The target was a DUF2087 domain-containing protein from Bacillota.

Target sequence: MEQKLNIKRFLDDSGRITQLPQKQKVRYALLEYLAEKFEIDCSYTERDVNDICNKWHTFEDYFLLRRELVDNGLLCRERDDSIYWKVPINTKERKVNDEY

Starting nanobody, numbered sequentially along the chain: EVQLLESGGGEVQPGGSLRLSCAASGFTISDYLTSWYRQAPGKQREWVSVISPGGITAYAESVKGRFTISRDNAKNTLYLQMSSLRAEDTAVYYCAKLKTASYPSGENYWGQGTLVTVKP

A model of the two together, with the target as the first chain:
């Protein structure tokens, strides 16, 4: 059984992310936690994504979180950023270019 | 008013191909995320593929490289081209219109399904 990364030290008492660490594995685990706040069978506008990111972090940088979700393949989006959707975790468990 | 009607299922031998169709009415398919799901006997429904309004596609790992989602916007019809079929692909296949989060508190809409059987 593989041990889960401990992200609790990067969450406040309400479960909001207080910082994104530089270490890639812990950073990715926090982004997966944030991605769990999105429904898998649902589409989102950019404003919807911003609102969810704002709800779940404390450092007033939803743009960073949205970009990180997309760059790490946890959300997909249209080329014109009009619609975002969640990629199912079991189809994204291991991406070669997400890890060195 | 929203309706999704799947067709094209049937029996096929391993390694064979089928093309599923989903005729949509009551909405414009190019305005929404639309998807294929499947449900094998005794299992929970699983996601297979999605196409976005802009034509961006994604696939479950188990079907990647063998299945292709597409659509014909003039006919308001979604397709799933299945090739290299295997016994584990046997399932009822459903198409779906996926809800949006911010606008109407809506539900996903599902078709009635079309049975695909891969027989040895």
């Amino acid at each position: 059984m593989e041990q889960k990364l401990n992200i609790k030290r990067f969450l406040d008492d309400s479960g909001r992310i207080t910082q994104l660490p530089q270490k890639q594995k812990v950073r990715y685990a926090l982004l997966e936690y944030l991605a769990e706040k999105f429904e898998i069978d649902c589409s989102y506008t950019e404003r919807d994504v911003n609102d969810i990111c704002n709800k779940w972090h404390t450092f007033e940088d939803y743009f960073l979180l949205r970009r990180e979700l997309v760059d790490n393949g946890l959300l997909c989006r249209e080329r014109d950023d009009s619609i975002y959707w969640k990629v199912p975790i079991n189809t994204k468990e291991r991406k070669v270019n997400d890890e060195y | 008013e929203v309706q999704l009607l799947e067709s094209g299922g049937g029996e096929v031998q391993p390694g064979g191909s089928l093309r599923l169709s989903c005729a949509a009415s009551g909405f414009t398919i190019s305005d929404y995320l639309t998807s294929w799901y499947r449900q094998a006997p005794g299992k929970q429904r699983e996601w297979v593929s999605v196409i976005s309004p802009g034509g961006i596609t994604a696939y479950a790992e188990s079907v990647k490289g063998r299945f292709t989602i597409s659509r014909d916007n003039a006919k308001n019809t979604l397709y799933l081209q299945m090739s290299s079929l295997r016994a584990e692909d046997t399932a009822v296949y459903y198409c779906a219109k996926l809800k949006t989060a911010s606008y109407p508190s809506g539900e996903n809409y599902w078709g009635q399904g079309t049975l695909v059987t891969v027989k040895p």

Nothing was measured in the laboratory; all structures and effects on binding are a model's predictions.

The first candidate made two edits in the binder's CDR3 loop, T100I and A101F. T100 had only grazed target C42 and S43, while A101 had formed a backbone hydrogen bond with S43 and rested against Y44. Predicted binding was improved, and both edits were kept. F101 preserved those contacts and also reached target C42, D48 and I52, while I100 met target I83, which binder P53 no longer touched. The aromatic ring probably covered surface that alanine could not reach, although neither edit was tried alone.

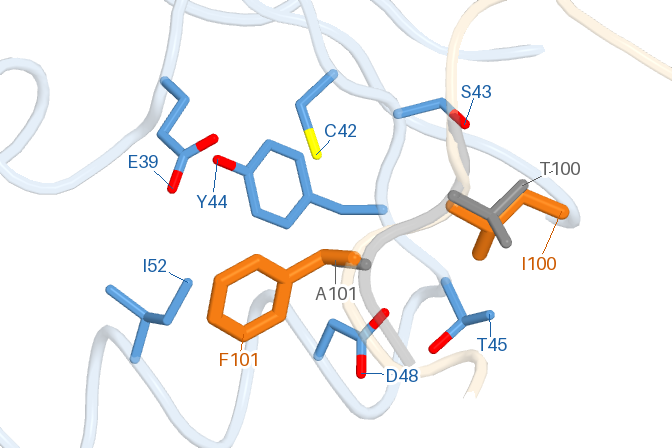
A101F and T100I near target C42, S43, Y44, D48 and I52, with old side chains gray, new ones orange and target residues blue. Each close-up shows one of several predicted models, with close polar atoms joined by dashes; only those that persist from model to model count as bonds in the text.

The second candidate added F101P and N108T to this design, replacing the new ring and a CDR3 asparagine that hydrogen-bonded to the backbone of target D41. Predicted binding was greatly reduced, and the edits were dropped. The binder could not be placed reliably on the target. Proline has no backbone NH to donate, so it may have broken the pairing with target S43, though N108T could also have contributed.

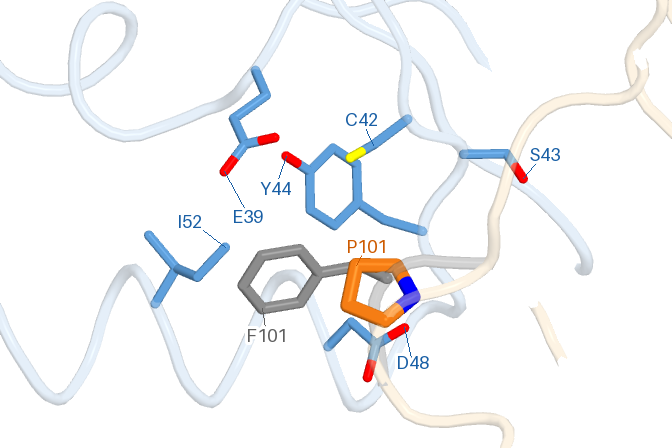
F101P beside target C42, S43, Y44, D48 and I52.

Next came K99L and I100L. Binder K99 had lain against target C42 and hydrogen-bonded through its backbone to S43, and I100 had touched target I83. This pair sharply reduced predicted binding and was discarded. No dependable complex emerged. Leucine can make the same backbone bonds as lysine, so one possible cause was the loss of positive charge near the target's acidic E39 and D41.

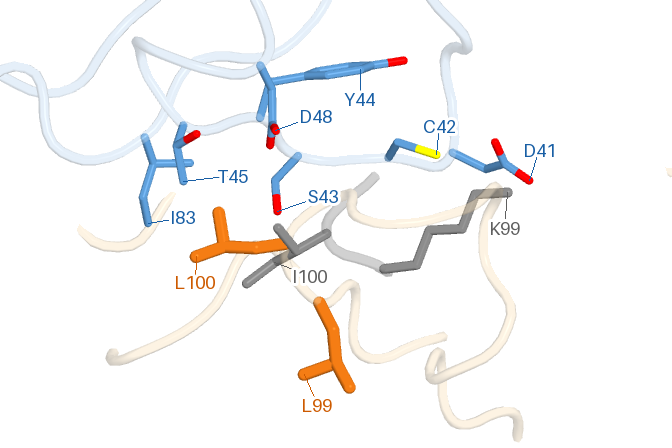
K99L and I100L with target D41, C42, S43 and I83.

The fourth candidate combined S52G in CDR2 with F101H. S52 had hydrogen-bonded to target E78 and touched W85, while F101 covered the patch around target Y44. Predicted binding was reduced, so neither edit was retained. The new contacts were uncertain. Glycine lacks serine's hydroxyl, and histidine is more polar than phenylalanine; either difference could have weakened the modelled interface.

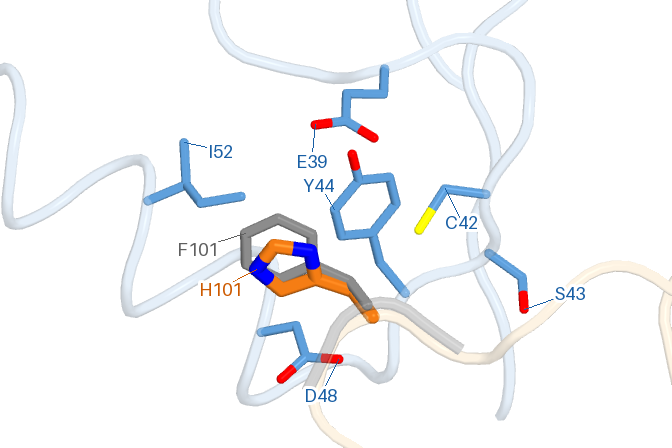
F101H beside target C42, Y44, D48 and I52.

S52F and F101V changed the same two binder residues, again removing the hydroxyl at target E78 and the ring at Y44. Predicted binding was essentially unchanged, and the best design so far stayed in place. The binder shifted, with F52 lying against target C76, R77, E78 and W85. V101 kept the backbone bond to target S43 but fell short of I52. Binder W47 and V50 gained contact with target W85 as binder I56 lost it, so new packing may have offset the losses.

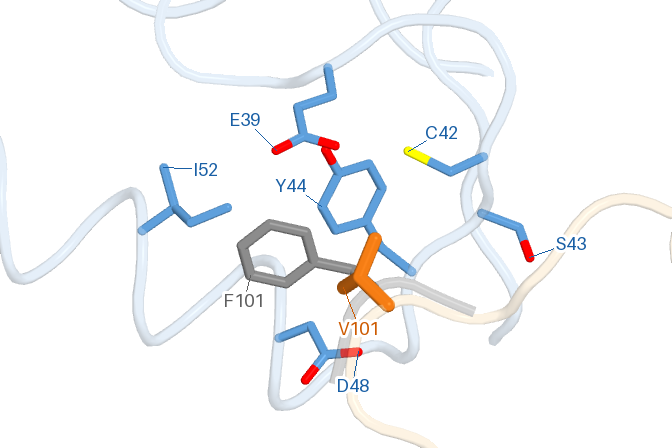
F101V with target C42, S43, Y44, D48 and I52.

The sixth candidate paired L33F in CDR1 with F101I. L33 had nestled against target S43 and W85, and F101 had spanned target C42, Y44, D48 and I52. A large reduction in predicted binding ruled the pair out. There was no trustworthy arrangement to inspect, but a ring at position 33 might have crowded its neighbours, and isoleucine might have covered less of the Y44 patch.

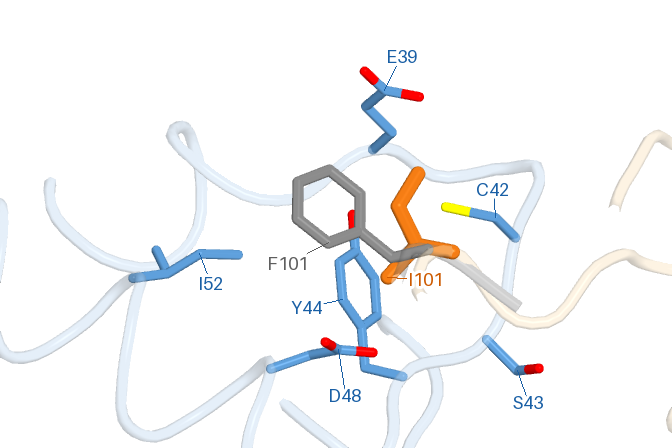
F101I near target C42, Y44, D48 and I52.

L33I and N108R followed, altering the leucine against target S43 and W85 and the asparagine bonded to the D41 backbone. Predicted binding was reduced, and both were set aside. The binder's position was unresolved. Isoleucine branches closer to the backbone than leucine, and arginine is much longer than asparagine, so either may have fitted poorly.

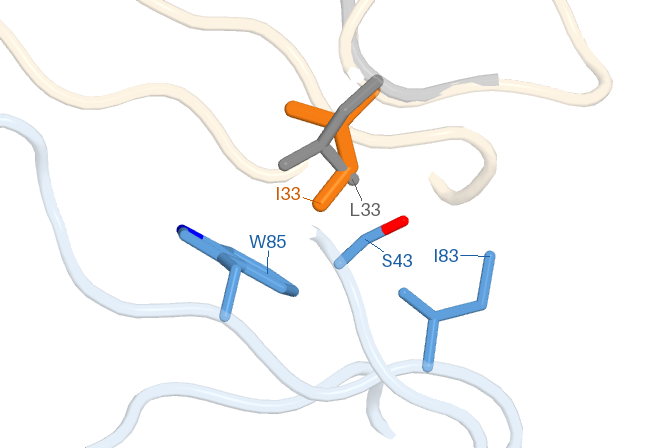
L33I with target S43, I83 and W85.

The eighth candidate carried I100R and F101P, at binder positions that had touched target I83 and the Y44 patch, respectively. Predicted binding was strongly reduced, and the candidate was dropped. No credible complex was obtained. Proline again offered a plausible cause, since it removed both the aromatic ring and a backbone donor, but the arginine's effect could not be separated.

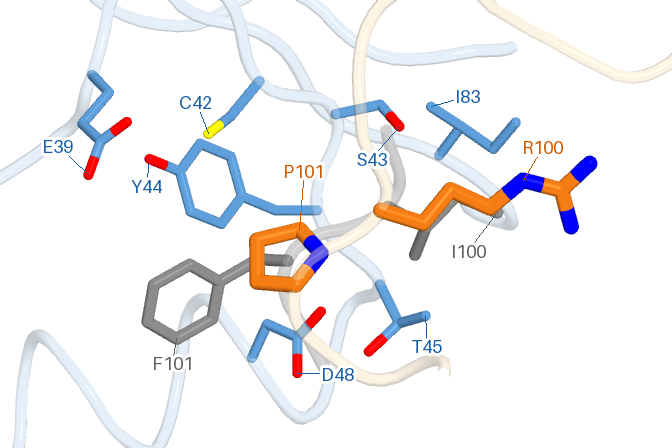
I100R and F101P near target S43, Y44, D48 and I83.

In the ninth candidate, I100S accompanied F101P, putting a small polar residue in place of the contact with target I83 and again taking the binder's aromatic ring away from target Y44. Here too predicted binding was greatly reduced, and nothing was kept. The contacts could not be assigned. Similar results with such different residues at position 100 cast suspicion on the shared proline, though both candidates also lacked I100.

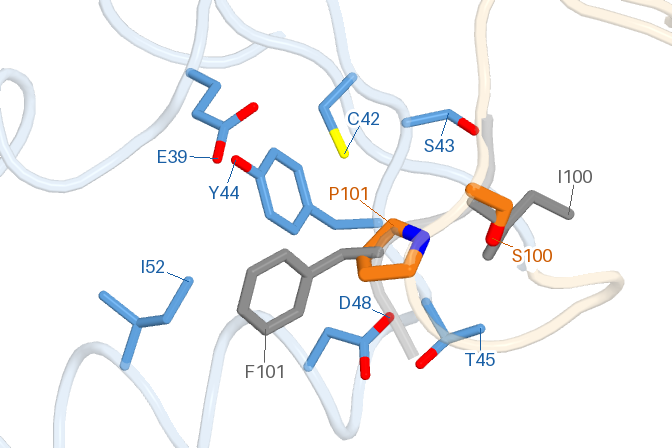
I100S and F101P near target S43, Y44, T45 and D48.

The tenth candidate made the single edit K99R. In the best design so far, K99 touched target C42 and made backbone hydrogen bonds with S43. Predicted binding was improved, and the edit was carried forward. R99 kept these contacts and formed a salt bridge with target E39, which lysine had made in the starting design but had since lost. Arginine's longer reach and broad charged group probably made that carboxylate easier to engage.

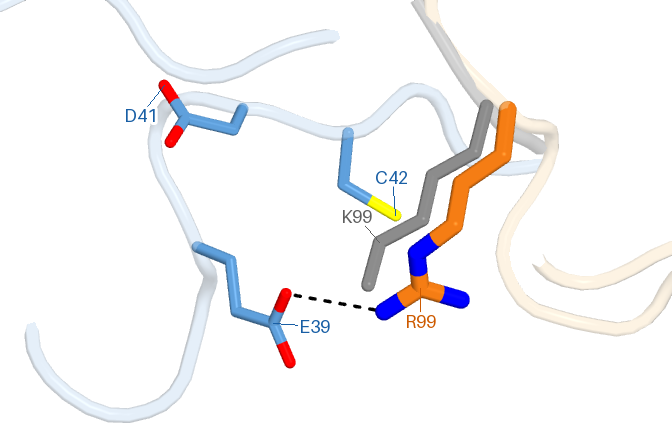
K99R beside target E39, D41 and C42.

A58Q in CDR2 and Y103D in CDR3 were then tried. A58 had made no consistent target contact, and Y103 had only brushed target T45. Together they improved predicted binding and joined the best design so far. Q58 lay against target W85 and hydrogen-bonded to it, D103 had no lasting partner, and binder P53 lost a contact with target E78. Reaching W85 was the most visible explanation, but a contribution from Y103D could not be excluded.

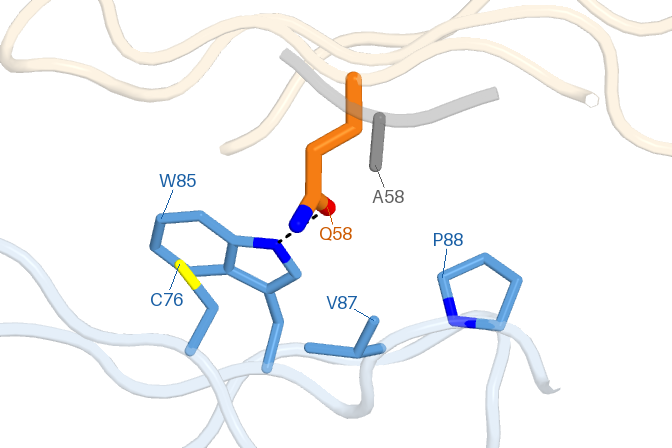
A58Q with target C76, W85, V87 and P88.

The twelfth candidate introduced Q58K and L98G, replacing the glutamine bonded to target W85 and a CDR3 leucine resting on target D41. Predicted binding was again improved, and both edits were adopted. K58 still touched W85, without the hydrogen bond, and G98 hardly met D41. Binder S35 now hydrogen-bonded to D41 and binder L33 reached D41 and C42, while binder S102 lost its bond to target D48. Removing the leucine may have let D41 settle against CDR1, although the two edits were not separated.

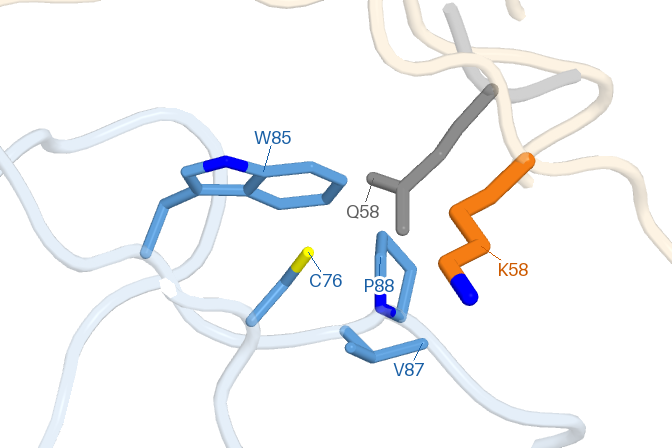
Q58K with target C76, W85, V87 and P88.

L33R and R99Y came next. By then binder L33 contacted target D41, C42, S43 and W85, and R99 paired its charge with target E39 and its backbone with D41 and S43. Predicted binding was severely reduced, and the edits were rejected. The model settled on no reliable placement. Tyrosine could not supply the salt bridge, and arginine at position 33 probably forced a long, charged chain into a snug site.

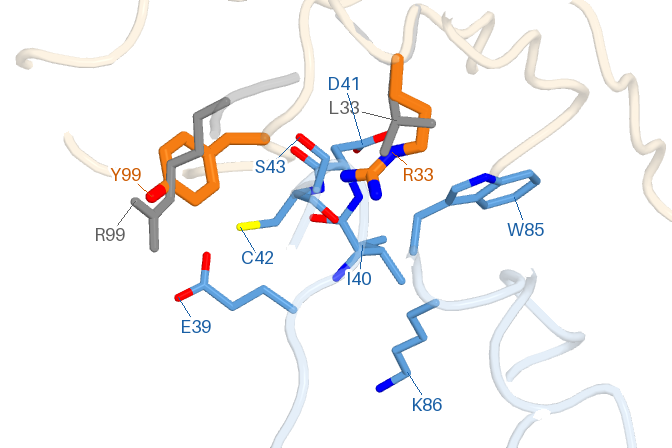
L33R and R99Y, laid onto the earlier design's pose, with target E39, D41, C42, S43 and W85.

The fourteenth candidate contained I100Q alone. At this stage binder I100 only skimmed target C42 and S43. The edit left predicted binding about unchanged, so isoleucine stayed. Q100 skimmed the same residues, and binder E61 gained contacts with target E93 without evident benefit. The side chain at position 100 seemed to matter little in this design.

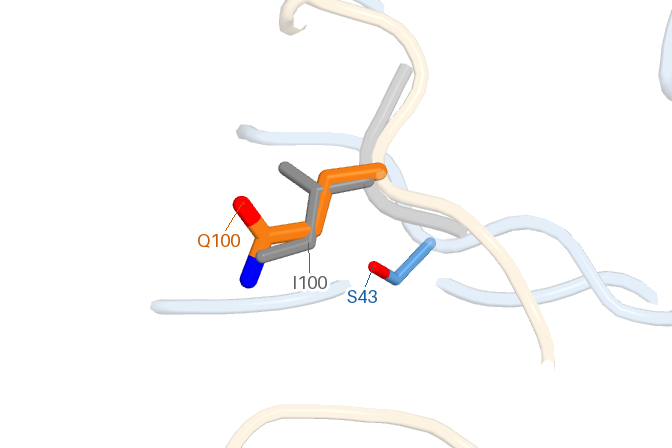
I100Q beside target S43.

F101P was then combined with N108Q. F101 still covered the Y44 patch and paired with the target's S43 backbone, while N108 bonded to the D41 backbone. Predicted binding was reduced, and neither edit was taken up. P101 touched target C42 and Y44 but lost D48, I52 and the backbone bond to S43, while Q108 still hydrogen-bonded to D41. These contacts supported the earlier inference that proline cost both packing and backbone pairing.

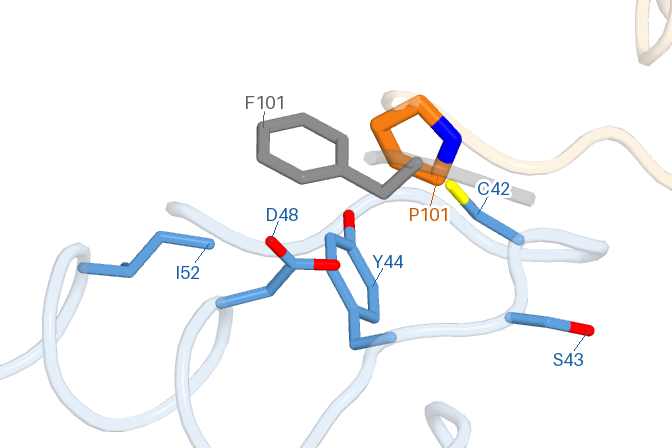
F101P with target C42, S43, Y44, D48 and I52.

The sixteenth candidate changed CDR2 with S52R and G54I. Both old residues had hydrogen-bonded to target E78, G54 through its backbone, and S52 had also touched W85. The pair greatly reduced predicted binding and was discarded. R52 lay against E78 and W85 and bonded to the backbone of target I83, while I54 met target D80. Both hydrogen bonds to E78 disappeared, binder P53 left I83, and binder I56 left target C76 and W85. The larger side chains probably disturbed the fit of the whole loop.

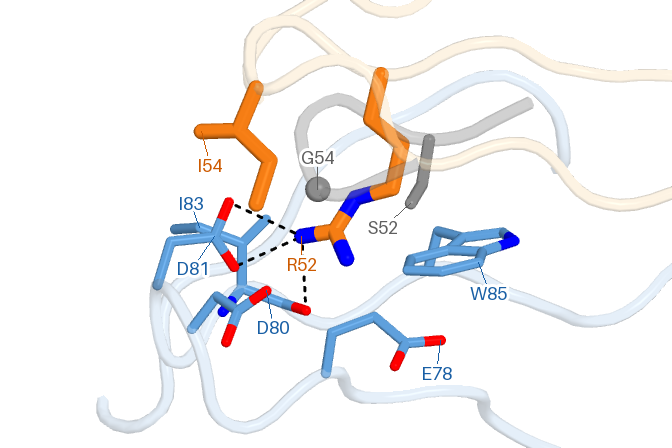
S52R and G54I near target E78, D80, I83 and W85.

The seventeenth candidate joined L33S with F101W. Binder L33 had rested against target D41, C42, S43 and W85, and F101 had covered target C42, Y44, D48 and I52 while pairing with the S43 backbone. Predicted binding was sharply reduced, and both edits were left behind. The binder moved on the target, leaving S33 only a faint contact with S43. W101 touched just Y44 and D48, without the backbone bond, and binder I56 lost target C76. Serine was probably too small to fill leucine's place, and tryptophan may have been too large for the patch, but their effects could not be told apart.

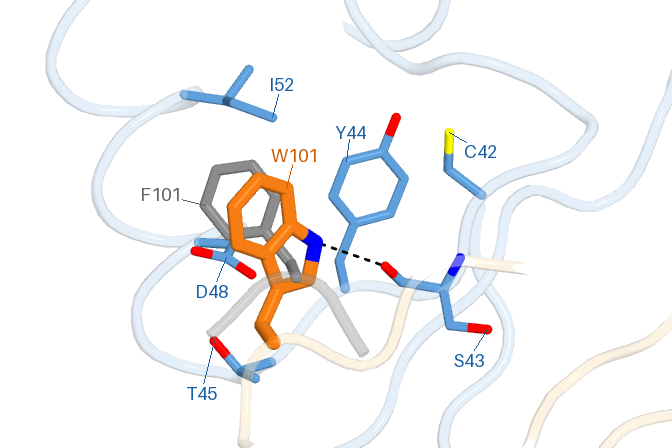
F101W with target C42, S43, Y44, D48 and I52.

S52L on its own replaced the serine that bonded to target E78 and touched W85. Predicted binding was greatly reduced, and serine was retained. L52 touched both residues but made no hydrogen bond, and binder I56 lost contact with W85. Those losses likely mattered because nothing made up for them. Phenylalanine had been tolerated here with the same losses in an earlier design, but alongside F101V and a shift that supplied new packing.

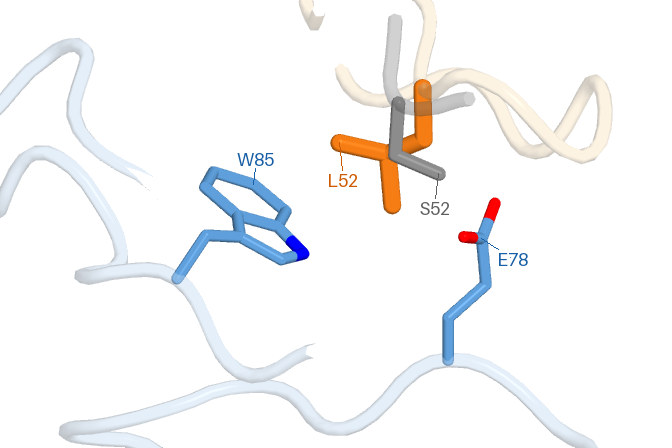
S52L beside target E78 and W85.

The best design overall was the twelfth candidate, which differed from the start by A58K, L98G, K99R, T100I, A101F and Y103D. Its predicted binding was greatly improved over the starting nanobody, and its interface was modelled with confidence.

Final nanobody: EVQLLESGGGEVQPGGSLRLSCAASGFTISDYLTSWYRQAPGKQREWVSVISPGGITKYAESVKGRFTISRDNAKNTLYLQMSSLRAEDTAVYYCAKGRIFSDPSGENYWGQGTLVTVKP

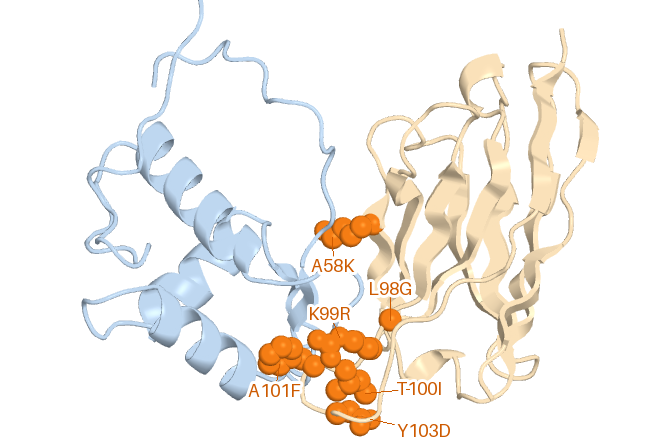
The whole final complex, with the target pale blue, the binder pale orange and the side chains that differ from the start as orange spheres.

The predictions favored a binder whose CDR3 backbone, at positions 99 and 101, paired with the target's backbone at D41 and S43. On that footing, they preferred arginine at 99 to reach target E39 and phenylalanine at 101 to cover target C42, Y44, D48 and I52. Target D41 took hydrogen bonds from binder S35, Y37 and N108, perhaps helped by the room glycine left at 98. Target W85 was surrounded by binder L33, V50, S52, I56 and K58, while the small S52 and G54 hydrogen-bonded to target E78. Binder position 100 was less demanding in the final design, accepting glutamine about as well as isoleucine.

The clearest single edit to avoid, by these predictions, was S52L. They also disfavored every candidate with proline at 101, an uncharged residue at 99 or a replacement for L33, although each of those came with a second edit that may have shared the cost.